Client: The target is the cyclic-phosphate processing Receiver domain-containing protein from Paenibacillaceae: MYLFMDDYRPCPPGFKLARDADECLLLLHENPISILSLDYDLGPGQPTGKDVAAAIAGKRLYPREIYLHSSSPEGRRAMYELLYANKPEGVTVHNGPIPEERMREIRKGSER

The starting nanobody, numbered sequentially along the chain, is: EVQLVESGGGLVQAGGSLRLSCVASGITISGLILAWYRQPPGNERDWVATIILFFILYADSVKGRFTVSRDNAKNTLYLQMNSLEPEDTATYYCWDKNNKIWGQGTLVTVSS

Predicted structure:
Amino acid sequence: MYLFMDDYRPCPPGFKLARDADECLLLLHENPISILSLDYDLGPGQPTGKDVAAAIAGKRLYPREIYLHSSSPEGRRAMYELLYANKPEGVTVHNGPIPEERMREIRKGSER
Amino acid sequence: EVQLVESGGGLVQAGGSLRLSCVASGITISGLILAWYRQPPGNERDWVATIILFFILYADSVKGRFTVSRDNAKNTLYLQMNSLEPEDTATYYCWDKNNKIWGQGTLVTVSS
């Protein structure tokens, strides 16, 4: 399963949407997630993508690939540092959004 | 009828401790996404902490001072608040995300 956490952006084709931190963590717990893309800012007075990153690291619930699509450089750095510090072997943490080429590959796979 | 009833609020000196309780009736709390929010006087309601499955998330302002727990046998969510500061003064609310139910709140006042 491919998971996209964002409070307002459209969900990319081939992804499941989580609109907040709670939904993201529930889906991570209930499903094998191979690709996760995180936003930082989920609205005022709410948990952030940093809180999700801390939970993933603390419970060792890493997807195989993690991308960070936040427009906040500070938020992206906070998530990256938390996730990278103790990542398991075979896990890749990208300090940026999913590249367009990767998105095209995922879209083709979902059309089968 | 489903209800959440908070208790344990009151007046406490800075540096003190309080334990809040949220007792649920008409529903079993096991497996629910439960949270504490607080509303300081004249301000909007802010997230404090969430318990979802075995994840526990805390706002940065309360980390290391507040602890969330639940007792399924008593159908009760707890918030242990230590090292209280005047900025913690607020009405504290219990939130059931699954059923979208708020408690009525319990007032905590921290004097300097």

Consultant: The structures here are computed, so every effect on binding is a prediction rather than a measurement.

Client: What happens when the binder's phenylalanine 55, in CDR2, goes to tyrosine?

Consultant: Predicted affinity is lower. Phe55 rests against the target's Leu25, Ala55, Lys59 and Leu61, whereas the tyrosine variant cannot be placed reliably. The added hydroxyl may be hard to accommodate on this largely nonpolar patch.

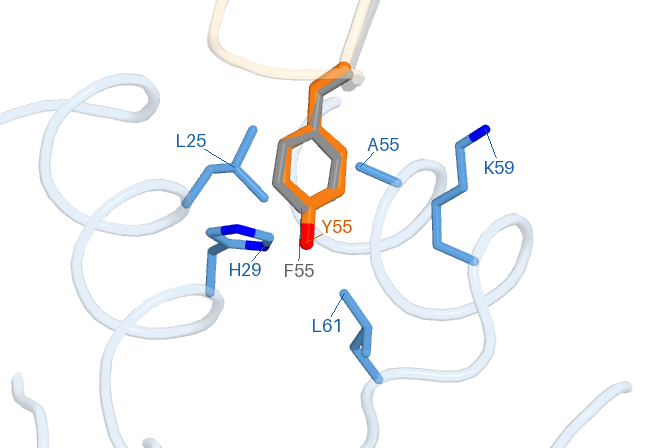
Binder phenylalanine 55 (gray) to tyrosine (orange), with target Leu25, His29, Ala55, Lys59 and Leu61 in blue. Throughout, dashed lines are the polar contacts of just the one model drawn; the discussion ignores those that don't recur across predictions.

Client: And isoleucine 33 to leucine, in CDR1?

Consultant: Predicted affinity is about the same. Ile33 touches the target's Asp22, while leucine leans on Leu26 instead. That looks like an even trade, and the starting design remains the current lead.

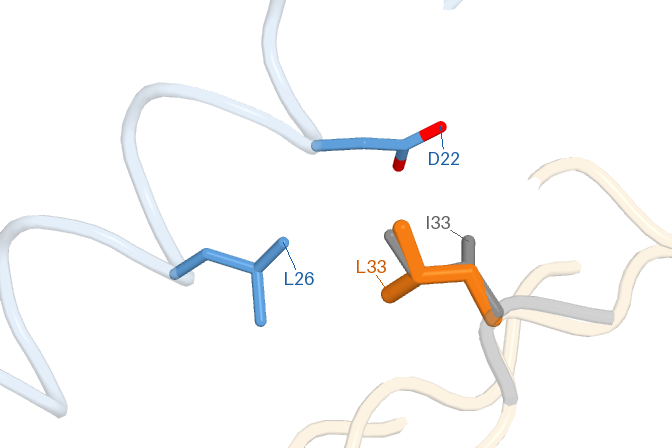
Isoleucine 33 to leucine, with target Asp22 and Leu26.

Client: What about tyrosine 58 to isoleucine, in CDR2?

Consultant: This variant is predicted to bind better and becomes the current lead. Both side chains only graze the target's Asp51, so the contacts do not explain the gain.

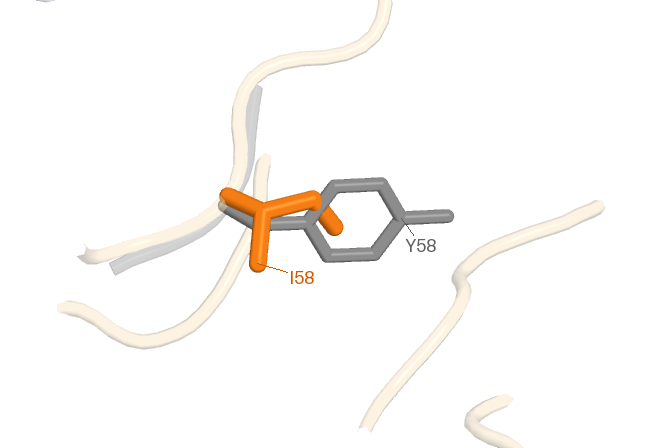
Tyrosine 58 to isoleucine, with no target residue near enough to draw.

Client: With Ile58 in place, how does phenylalanine 55 to tyrosine fare?

Consultant: It is again predicted to bind worse. In the current lead, Phe55 also reaches the target's His29. Tyrosine keeps Leu25, Ala55, Lys59 and Leu61 but loses His29, and its hydroxyl gains no hydrogen bond to the target. A polar tip without a partner could account for both tyrosine results, so Phe55 stays.

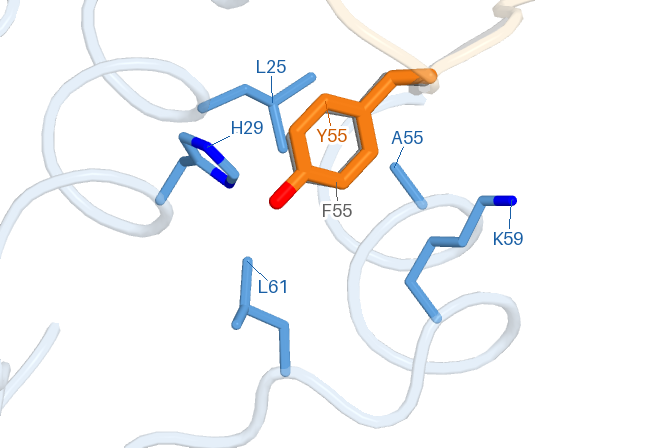
Phenylalanine 55 to tyrosine, with target Leu25, His29, Ala55, Lys59 and Leu61.

Client: What does leucine 53 to asparagine do, in the same loop?

Consultant: There is little change in predicted affinity. Leu53 lies against Leu26 and His29 on a target helix. Asparagine makes no lasting contact, and the binder's neighboring Phe54 also loses touch with the target's Lys59. This design seems to tolerate those losses, but the edit is not kept.

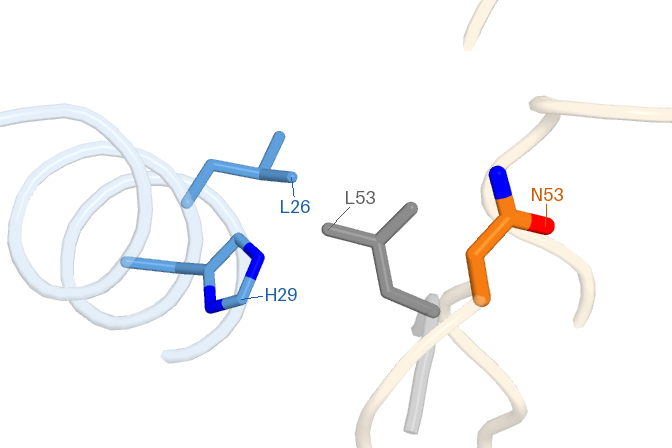
Leucine 53 to asparagine, with target Leu26 and His29.

Client: How about lysine 97 to proline, in CDR3?

Consultant: Predicted affinity is far lower. Lys97 forms salt bridges with the target's Asp20 and Asp22, and with proline no dependable binding arrangement emerges. Proline removes the positive charge and also constrains the backbone, and this variant alone cannot separate the two effects.

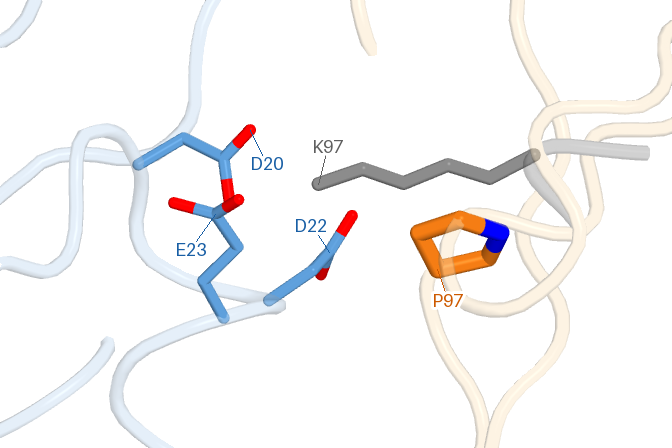
Lysine 97 to proline, with target Asp20, Asp22 and Glu23.

Client: And leucine 53 to serine?

Consultant: The variant is predicted to bind about as well as the current lead, which stays as it is. Serine gives up the target's Leu26 and only brushes His29. As with asparagine, the rest of this interface appears able to manage without the leucine's contacts.

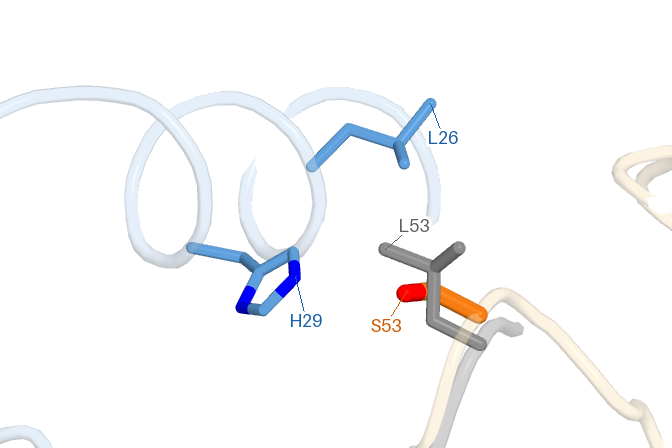
Leucine 53 to serine, with target Leu26 and His29.

Client: What comes of leucine 57 to arginine, in CDR2?

Consultant: It is predicted to bind far worse. Leu57 makes a hydrophobic contact with the target's Leu25, and the arginine variant has no convincing fit. Although the target has aspartates nearby, a long, charged side chain probably suits this spot poorly, since burying a charge against leucine is costly.

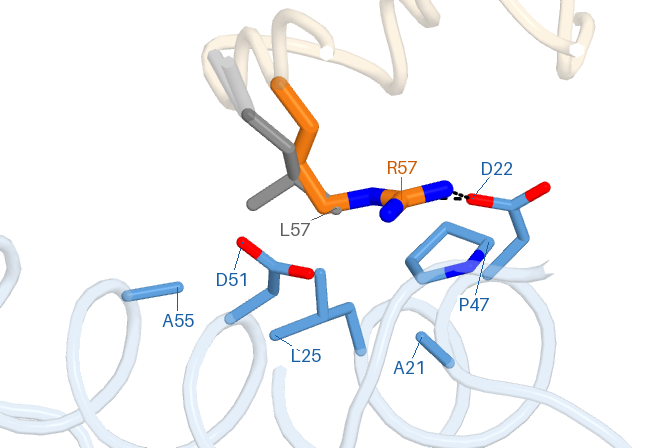
Leucine 57 to arginine, with target Ala21, Asp22, Leu25, Pro47, Asp51 and Ala55.

Client: What about lysine 97 to methionine?

Consultant: Here predicted affinity is much lower, and the binder's placement becomes uncertain. Methionine is flexible and close to lysine in size, but it cannot form salt bridges with the target's Asp20 and Asp22. Because it lacks proline's backbone constraint, the missing charge is the likely common cause.

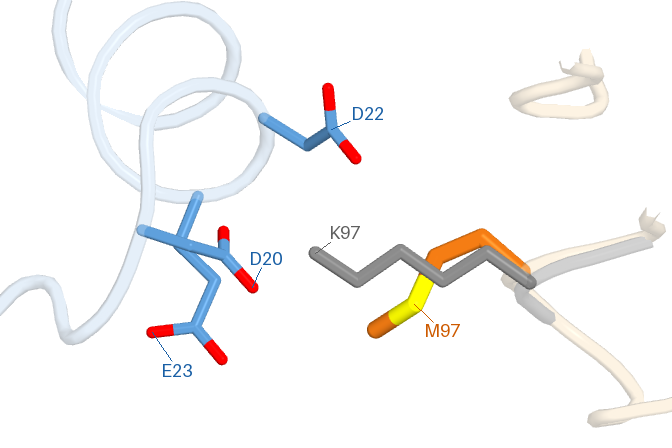
Lysine 97 to methionine, overlaid on the earlier design's pose, with target Asp20, Asp22 and Glu23.

Client: And phenylalanine 55 to tryptophan?

Consultant: Predicted affinity is higher, and Trp55 joins Ile58 in the current lead. Tryptophan keeps the phenylalanine's contacts with the target's Leu25, His29, Ala55, Lys59 and Leu61, and adds a hydrogen bond to the backbone of Ala55. Its ring NH is a donor built into a broad hydrophobic surface. That polar group finds a partner where tyrosine's does not, which may explain their opposite outcomes.

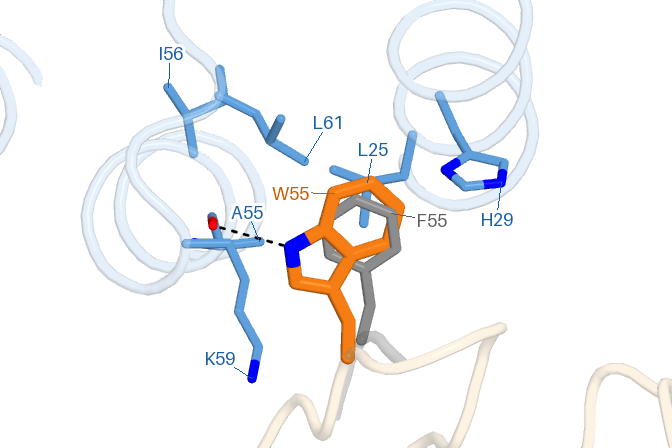
Phenylalanine 55 to tryptophan, with target Leu25, His29, Ala55, Ile56, Lys59 and Leu61.

Client: How does lysine 97 to arginine fare?

Consultant: This one is predicted to bind better, so Arg97 is carried forward. Arginine retains the salt bridges to the target's Asp20 and Asp22 and adds one to Glu23, although lysine's close packing against Asp22 is gone. Its broad guanidinium group can engage several carboxylates at once, which plausibly suits this acidic cluster where a loop meets a helix.

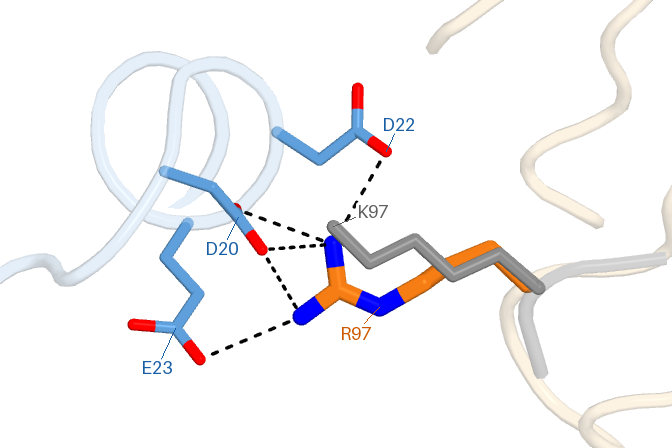
Lysine 97 to arginine, with target Asp20, Asp22 and Glu23.

Client: What about isoleucine 52 to glycine, in CDR2?

Consultant: The result is far lower predicted affinity. Ile52 nestles against Asp22, Leu25 and Leu26 on the target helix, and without it the complex cannot be modeled with confidence. Glycine has no side chain to cover that surface and may also loosen the loop.

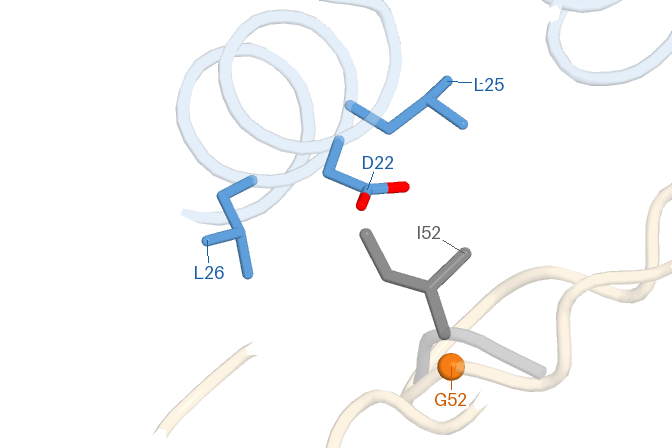
Isoleucine 52 to glycine, overlaid on the earlier design's pose, with target Asp22, Leu25 and Leu26.

Client: And phenylalanine 54 to aspartate?

Consultant: That variant is predicted to bind much worse. In the current lead, Phe54 lies across the target's His29, Lys59 and Leu61. Aspartate replaces this packing with a salt bridge to Lys59, and the binder's Trp55 loses its hydrogen bond to the target's Ala55. The new charge pair apparently cannot make up for the ring and the disturbance next door.

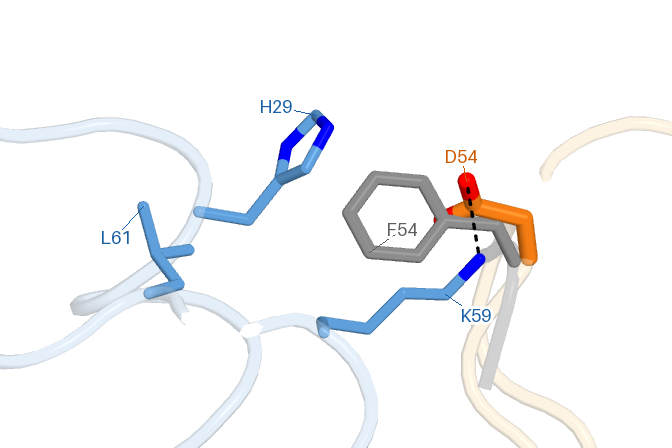
Phenylalanine 54 to aspartate, with target His29, Lys59 and Leu61.

Client: What does leucine 53 to asparagine do now that Trp55 and Arg97 are present?

Consultant: This time predicted affinity is far lower. Leu53 still contacts the target's Leu26 and His29 in the current lead, but the asparagine variant has no trustworthy placement. The contacts do not show why the same edit was tolerated earlier. Its effect seems to depend on the surrounding design, so a neutral result need not carry over after other edits.

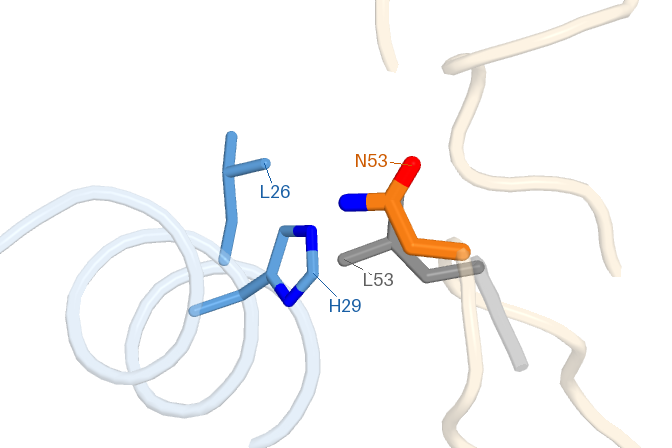
Leucine 53 to asparagine, with target Leu26 and His29.

Client: How about arginine 97 to tyrosine?

Consultant: It is predicted to bind far worse. Tyrosine cannot reproduce arginine's salt bridges with the target's Asp20, Asp22 and Glu23, and the binder's position is left unresolved. Together with proline and methionine, this suggests that neither bulk nor a hydrogen-bonding group replaces the positive charge.

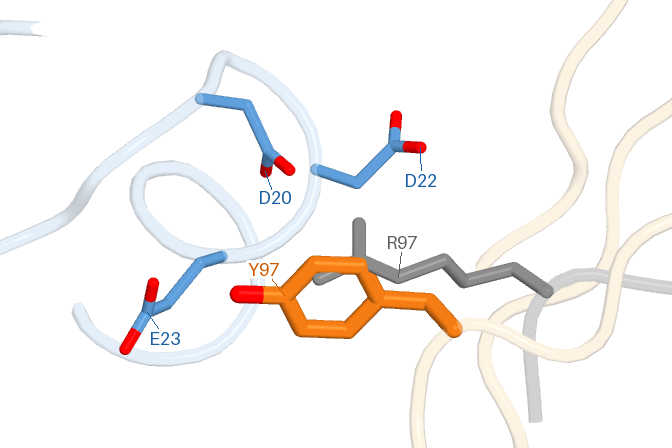
Arginine 97 to tyrosine, with target Asp20, Asp22 and Glu23.

Client: And leucine 53 to methionine?

Consultant: Predicted affinity is lower, so Leu53 stays. Methionine touches the same target residues, Leu26 and His29, which leaves the drop unexplained by contacts. In this design, being hydrophobic is apparently not enough to match leucine.

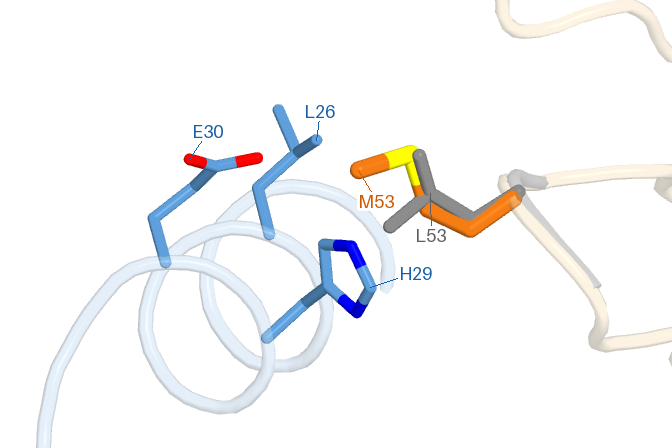
Leucine 53 to methionine, with target Leu26, His29 and Glu30.

Client: Which design comes out best overall?

Consultant: The one carrying tyrosine 58 to isoleucine, phenylalanine 55 to tryptophan and lysine 97 to arginine. It is predicted to bind far better than the start, and its interface is modeled with confidence.

Its sequence is: EVQLVESGGGLVQAGGSLRLSCVASGITISGLILAWYRQPPGNERDWVATIILFWILIADSVKGRFTVSRDNAKNTLYLQMNSLEPEDTATYYCWDRNNKIWGQGTLVTVSS

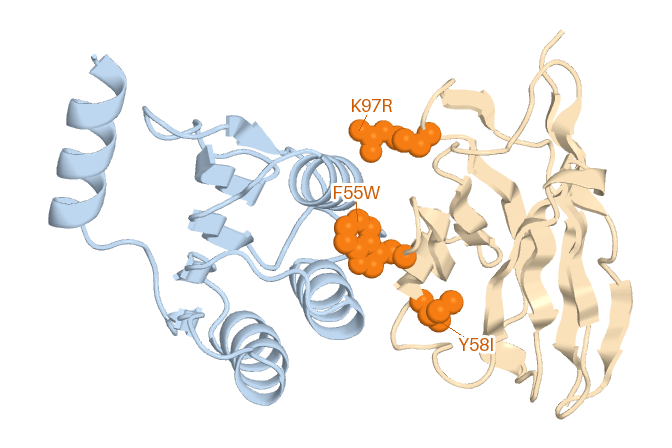
The whole final complex, with the target pale blue, the binder pale orange and the side chains that differ from the start as orange spheres.

Client: So what does this target want from a binder?

Consultant: The predictions favor a positive charge at binder position 97, preferably arginine, facing the target's Asp20, Asp22 and Glu23. They also favor hydrophobic CDR2 side chains over the neighboring helical surface: Ile52 and Leu57 against the target's Leu25, Phe54 across His29, Lys59 and Leu61, and Trp55 packing alongside while hydrogen bonding to the backbone of the target's Ala55. Leucine is the safest choice at 53, where tolerance varies with the design. Isoleucine is preferred to tyrosine at 58 for reasons that remain unclear, and position 33 accepts isoleucine or leucine, at least in the starting design.

The binder's framework contributes too, although no variant tests these contacts. Trp47 makes a backbone hydrogen bond with the target's Gly45 and rests on Gln46, Pro47 and Asp51. Tyr37 hydrogen bonds to the target's Gln46, and Asp60 pairs with Lys50 despite sitting near the like-charged Asp51.

The predictions argue against an uncharged residue at binder position 97, glycine at 52, tyrosine at 55, and trading hydrophobic packing for charge, as with aspartate at 54 or arginine at 57.